Editing a minibinder against RNA polymerase subunit sigma-24

The target is bacterial RNA polymerase subunit sigma-24: MTLLSRCKAGDADAWEQLFRERADQVYRWAVLLGLGPADAEDAAQEVFAVAVRRIESCHSDAALGSWLYQITRRVVANYRRTGWLKRALLGKDQLEPAFGKTDHPQTPREIAVRSVLQKLPRAQAEVMVLMEIEGFTREEVADILGIPPGTVASRLRLAKQAFRKHWEELERTAGEMSLSWGQR

The starting minibinder is: MFEKRLSKVIKAFEKSIDDGDRDKAKILLSLLLFFIKIHIRNNGSESSSSLEKLKQKLKEIYNKNQ

Folding the sequences together gives this model.
């Protein structure tokens, strides 16, 4: 049985596997979409709660990643609107994120890439990540974002241009010699 | 406090118990235990006593109602 079919059958071990495999990814998507670390961890928890409630709307294992991303977009949008109140109630200074520390160590290059992506307009960073990092096709990204494939293509072109500009600036201030995604 | 950060999922778990939805309750318990485990592992033993107590309480709620 596939992971998705086991989750739909209510198999708690299948759900634990899904949580283990996807938690860091969902957290990083929440950060990409504009949340700080503590808010992103809270958002990831809510994403999985929504996923449990809505698993029947995921049509295939191949769609699981894009389906989770769409849930993440909706949760983060709502969280950005109300997140300041939650931080005030929970005491922001005492929040410690659980993700992004030891489960999947980040290299200096990965940290730099994330820093540059955060400087891009969010719509451009989103297309860049979905296509270049997650490997979704133009058509898949168009479906995920609800925009024409031609808009995906032009937005990706602009995103690469903006990324290169900010990467060059980062290297100028940090002394790095390479500018490409594929640098050594 | 980490426990307060779980409040939305705890509320969903409690609702599933109140609704008698055994499958959803088990899944949400699994989600809660997963995030508690990750938090303890990544932040060391800080607050681990209170988090272990929370884990046991959640398991007892589930077992009592199933």

All structures and effects on binding described here are computed predictions, not measurements.

The first candidate, E52Q, scores below its parent, the starting design. Binder Glu52 sits in helix 3 and makes no consistent contact with the target. With glutamine there the binder cannot be placed reliably, and the contacts do not explain why removing this charge matters.

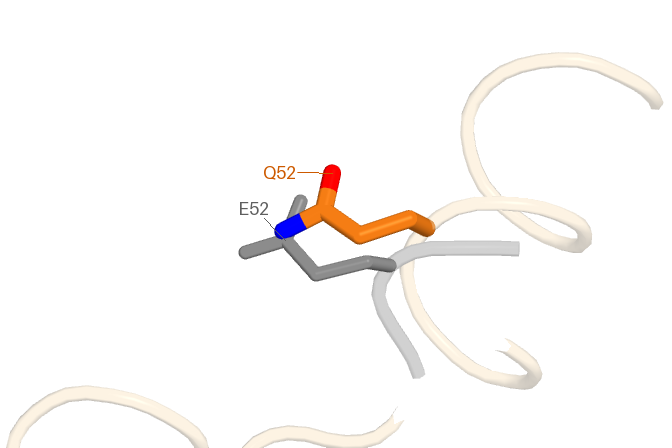
Close-up of E52Q, with the old side chain gray and the new one orange; target residues, blue in close-ups, are too distant to appear here. Only one of the repeated predictions is pictured each time, with dashes for its possible hydrogen bonds; the text goes by what most predictions agree on, which may be fewer bonds.

M1L+R5L is predicted to bind worse than the parent. Binder Met1 has no regular partner, but Arg5, on helix 1, forms salt bridges with target Glu41 and Asp42. The new pose is uncertain. Leucine cannot pair with carboxylates, which is a plausible cause, although the two edits are not separated.

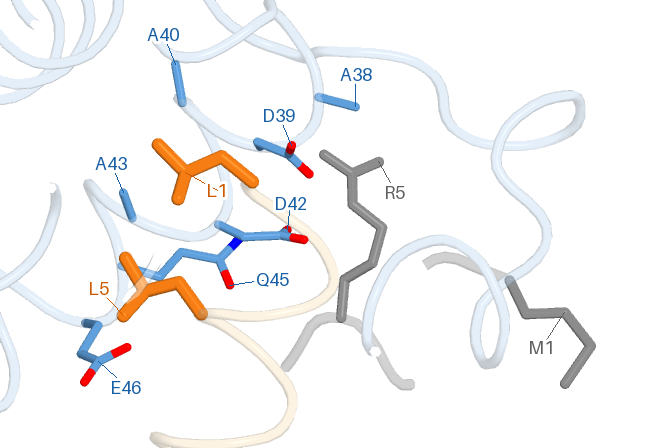
M1L+R5L laid onto the parent's pose, near target Asp42, Gln45 and Glu46.

With F34N+I38L, predicted affinity falls sharply. Both positions are on binder helix 2, where Phe34 lies against target Phe19, Arg20 and Ala23, and Ile38 against target Ala98 and Phe99. No dependable pose emerges. Trading a broad aromatic face for a small amide probably gives up nonpolar burial, though the reshaped side chain at 38 may contribute.

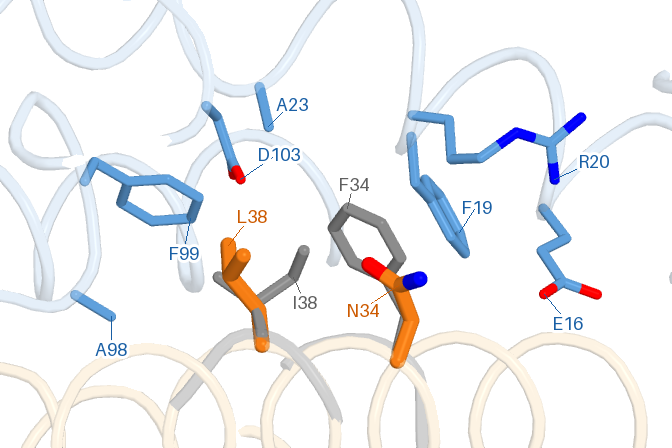
F34N+I38L laid onto the parent's pose, with target Phe19, Arg20, Ala23, Ala98 and Phe99.

V9Y+S30K scores below the parent. Binder Val9, on helix 1, rests against target Gln45, while Ser30, on helix 2, only grazes target Ala12, Glu16 and Phe19. Both replacements are much larger and might crowd the interface, but the complex is too poorly defined to show it.

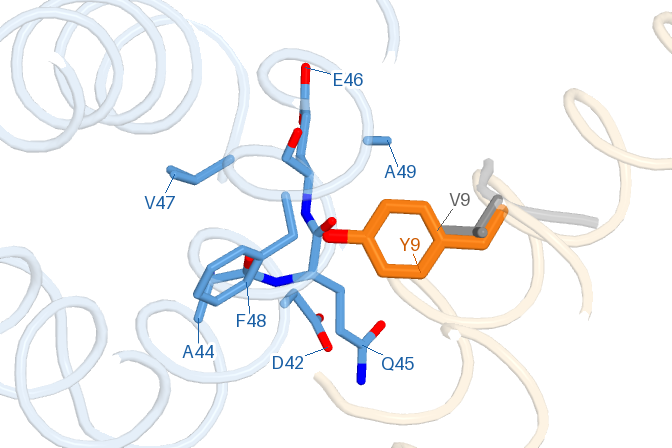
V9Y laid onto the parent's pose, beside target Gln45, Glu46 and Ala49.

Predicted affinity falls with E14L+H39Y. Glu14, on binder helix 1, has no lasting target contact, and His39, on helix 2, just brushes target Glu96 and Ala98. The candidate's placement is unreliable, and such slight contacts offer little explanation. The starting design is still the parent.

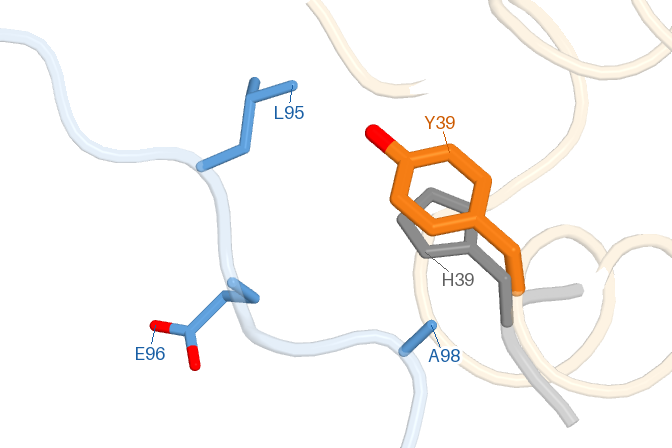
H39Y with target Leu95, Glu96 and Ala98.

L28Y+F35I scores far above the parent. On binder helix 2, Leu28 touched target Val52; tyrosine keeps that contact, extends over target Ala49 and hydrogen-bonds to its backbone. Binder Ile35 meets target Gln45 and Phe99 as the phenylalanine did, with less bulk. Elsewhere, binder Arg5 stops packing against target Asp42, and binder Leu31 against target Ala49. A ring that offers both packing and a hydrogen bond is an attractive explanation, but a better fit at 35 could matter as much. Both edits are carried forward.

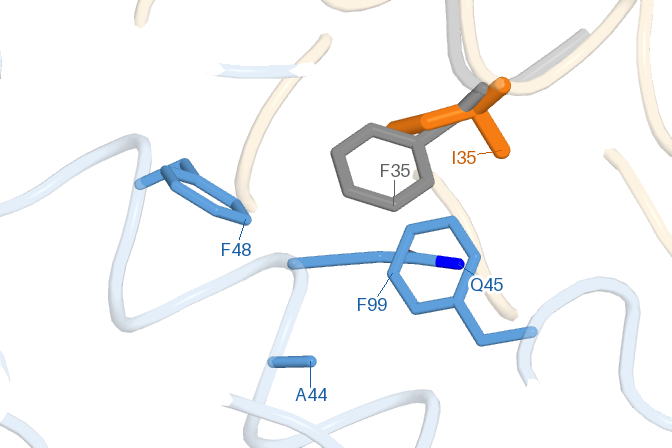
F35I among target Ala44, Gln45, Phe48 and Phe99.

S47E is predicted to bind much worse than this new parent. Ser47, in a binder loop, only skims target Leu95, and glutamate finds no stable partner. The larger losses are on helix 1: binder Phe2 leaves target Leu95, and binder Arg5 loses its packing and salt bridge with target Asp93. Perhaps the added negative charge repels this acidic stretch of the target.

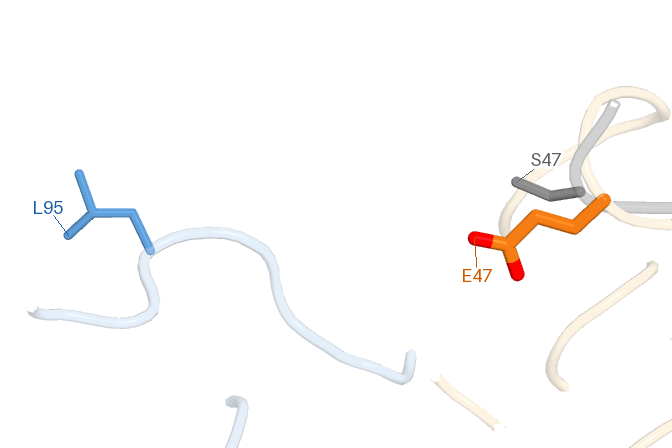
S47E beside target Leu95.

R5N+Y28A scores far below the parent. In the parent, binder Arg5 pairs with target Glu41, Asp42 and Asp93 and hydrogen-bonds to the backbone of target Leu95. Asparagine is shorter and uncharged, while alanine at 28 has neither the ring nor the hydroxyl that engaged target Ala49. The pose is unresolved, and either loss could be responsible.

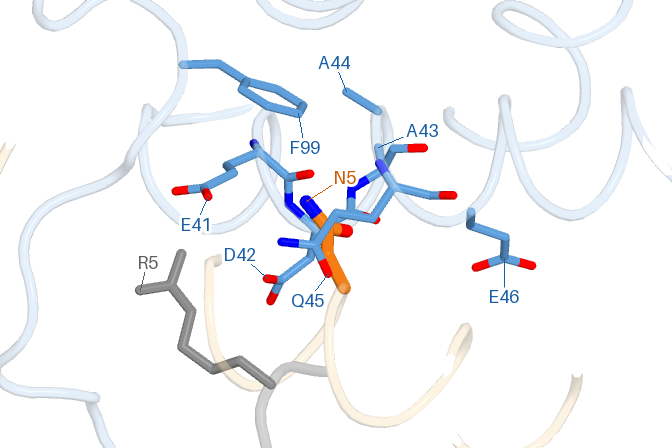
R5N laid onto the parent's pose, with target Glu41, Asp42, Gln45 and Glu46.

For F2I+R5M, predicted affinity falls steeply. Binder Phe2 lay against target Leu95, whereas isoleucine makes no persistent contact. Binder Met5 now touches that leucine, but arginine's salt bridges are gone. This suggests that a long side chain without charge is not enough at 5, with the caveat that the ring at 2 is lost too.

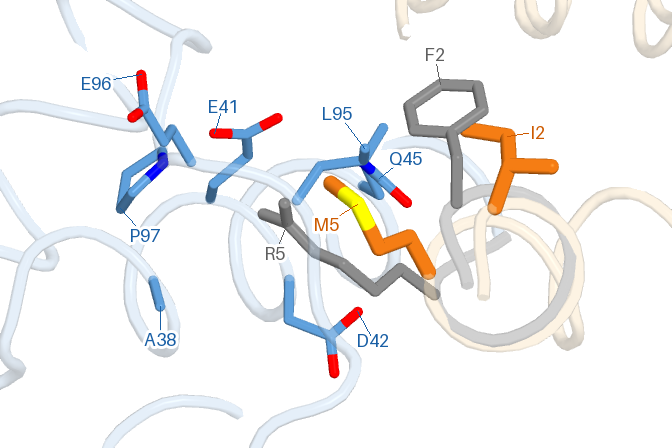
F2I+R5M with target Glu41, Asp42, Gln45 and Leu95.

R5H+Y28D is predicted to bind far worse, and the binder adopts a different pose. Its His5 now lies against target Ala12 and hydrogen-bonds to target Glu16, while its Asp28 forms a salt bridge with target Arg20. These replace the parent's contacts at both positions. Aspartate is presumably a poor match for the nonpolar patch at target Ala49 and Val52, and a new salt bridge need not mean a better interface.

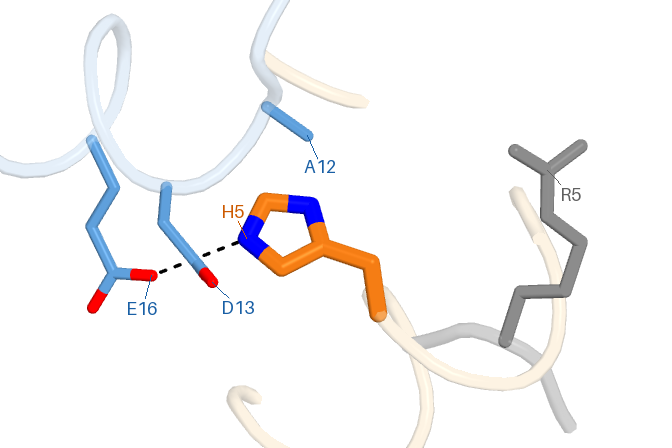
R5H with the parent laid onto the new pose, near target Ala12, Asp13 and Glu16.

F34Y scores far below the parent. Binder Phe34 contacted target Phe19, Arg20, Ala23 and Phe99; tyrosine keeps only Phe19 and Arg20. Binder Ile38 also loses target Phe99, and binder His39 loses its hydrogen bond to target Glu41 and its contact with Ala98. Binder Arg5 gains packing against target Glu41, evidently too little to compensate. The edit adds just a hydroxyl, so this site seems to have little tolerance for a polar extension of the ring.

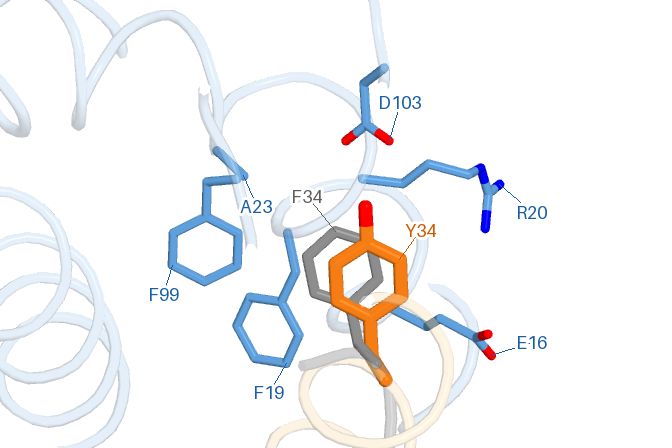
F34Y among target Phe19, Arg20, Ala23 and Phe99.

L31I brings a large fall in predicted affinity. Leu31, on binder helix 2, nestles against target Phe19 and Phe48, and with isoleucine no clear binding mode is found. The residues are isomers, so shape is the likely issue: isoleucine branches next to the backbone and may fit less well against those rings.

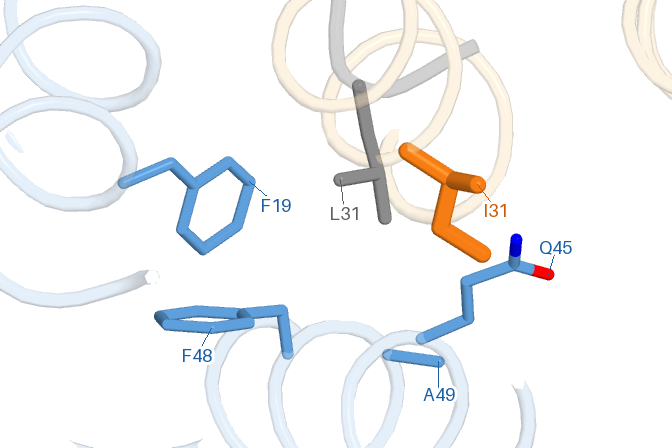
L31I with target Phe19, Gln45, Phe48 and Ala49.

L6N+L31N is predicted to bind much worse than the parent. Leu6, on binder helix 1, has only a glancing contact with target Gln45, while Leu31 faces the target's Phe19 and Phe48. The resulting pose cannot be trusted. An amide should suit that aromatic surface poorly, and losing Leu6 might also disturb the binder's own fold.

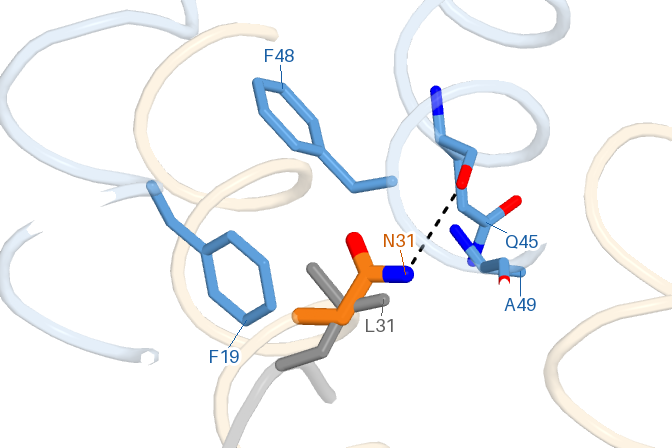
L31N with target Phe19, Gln45, Phe48 and Ala49.

With N42H, predicted affinity rises. Asn42, on binder helix 2, hydrogen-bonded to the backbone of target Ala98. Histidine instead lies against target Ala98 and Lys101, while binder Phe34 loses touch with target Phe99. The imidazole probably offers this part of the target a broader surface while remaining polar. N42H joins the parent.

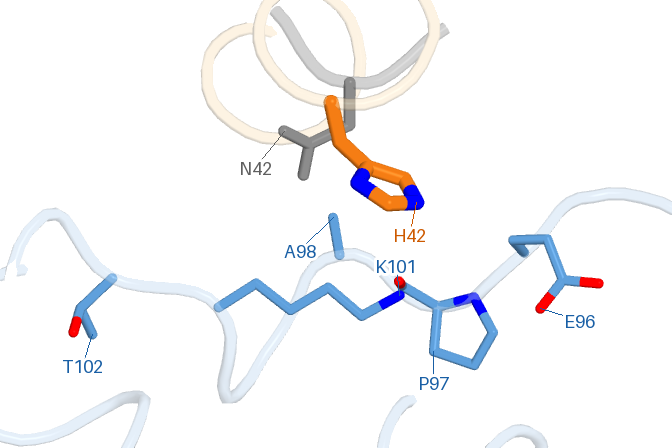
N42H near target Ala98, Lys101 and Thr102.

K26S+I27L scores far below that parent. On binder helix 2, Lys26 leans on target Ala12, and Ile27 fits among target Gly10, Ala12, Trp15 and Val52. The candidate has no well-defined placement. Serine lacks lysine's long aliphatic stem and leucine moves the branch point, so either could loosen this end of the interface.

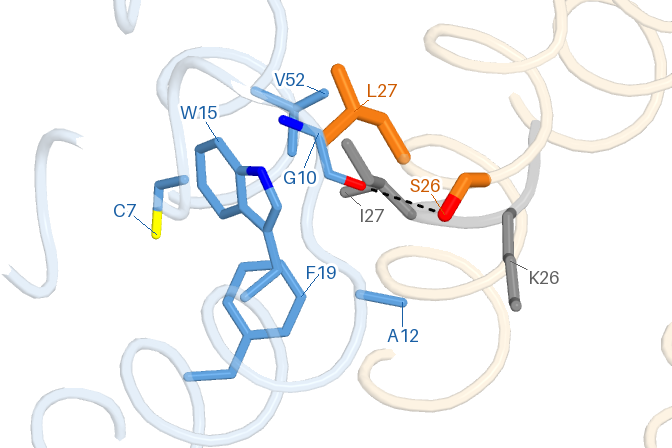
K26S+I27L with target Gly10, Ala12, Trp15 and Val52.

A12P+I38R is predicted to bind better than the parent. Binder position 12, in helix 1, has no consistent target contact as alanine or proline. Binder Ile38 lay against target Ala98 and Phe99, whereas arginine runs along target Ala23 and forms salt bridges with target Asp24, Glu41 and Asp103. Binder Leu31 regains target Ala49, and binder His42 gains a hydrogen bond to target Asp103. In exchange, binder Arg5 loses its bridge to target Glu41, binder Tyr28 its hydrogen bond to target Ala49, and binder Ile35 its contact with target Phe99. Placing a positive charge among these acids is the likeliest benefit, but proline can bend a helix and its effect is not isolated. Both edits are kept.

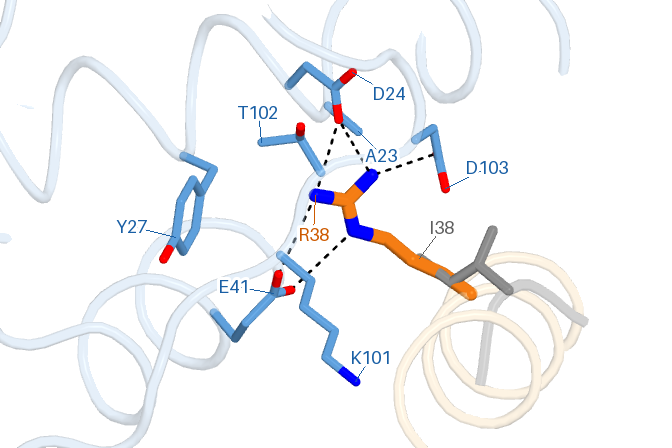
I38R with target Ala23, Asp24, Glu41 and Asp103.

The best design overall is L28Y+F35I+N42H+A12P+I38R, which scores far above the start and has a confidently predicted interface: MFEKRLSKVIKPFEKSIDDGDRDKAKIYLSLLLFIIKRHIRHNGSESSSSLEKLKQKLKEIYNKNQ

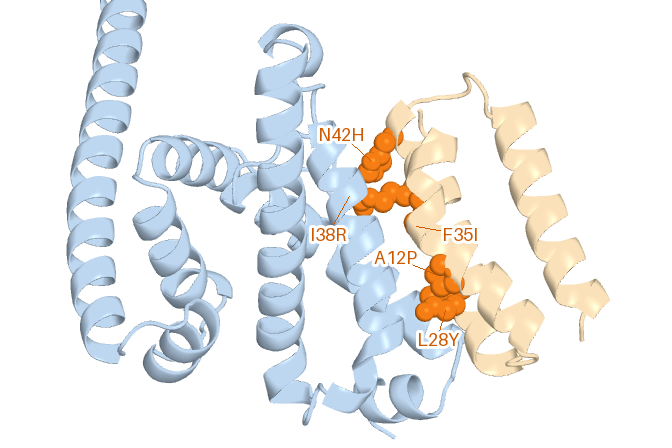
The whole final complex, with the target pale blue, the binder pale orange and side chains that differ from the start as orange spheres.

The predictions favor a binder whose helix 2 presents a closely fitted nonpolar face. Its Ile27 meets target Trp15 and Val52, with Lys26 alongside on target Ala12; its Leu31 meets target Phe19, Phe48 and Ala49; and its Phe34 meets target Phe19, Arg20 and Ala23. The evidence is cleanest for leucine at 31 and phenylalanine at 34, where even conservative single edits sharply lower predicted affinity. Tyrosine at 28, against target Val52, and isoleucine at 35, against target Gln45, are favored as a pair, although the tyrosine's hydrogen bond does not survive in the best design.

Around that face, the predictions favor basic side chains opposite the target's acids: binder Arg5 with Asp42, Lys8 with Glu46, Arg41 with Asp103, and Arg38 with Asp24, Glu41 and Asp103. At binder position 42, histidine suits the target loop from Lys101 to Asp103. The results argue against small or polar replacements on the nonpolar face, acid at binder position 47, and removing the charge at binder position 5, though that charge was only ever removed alongside another edit.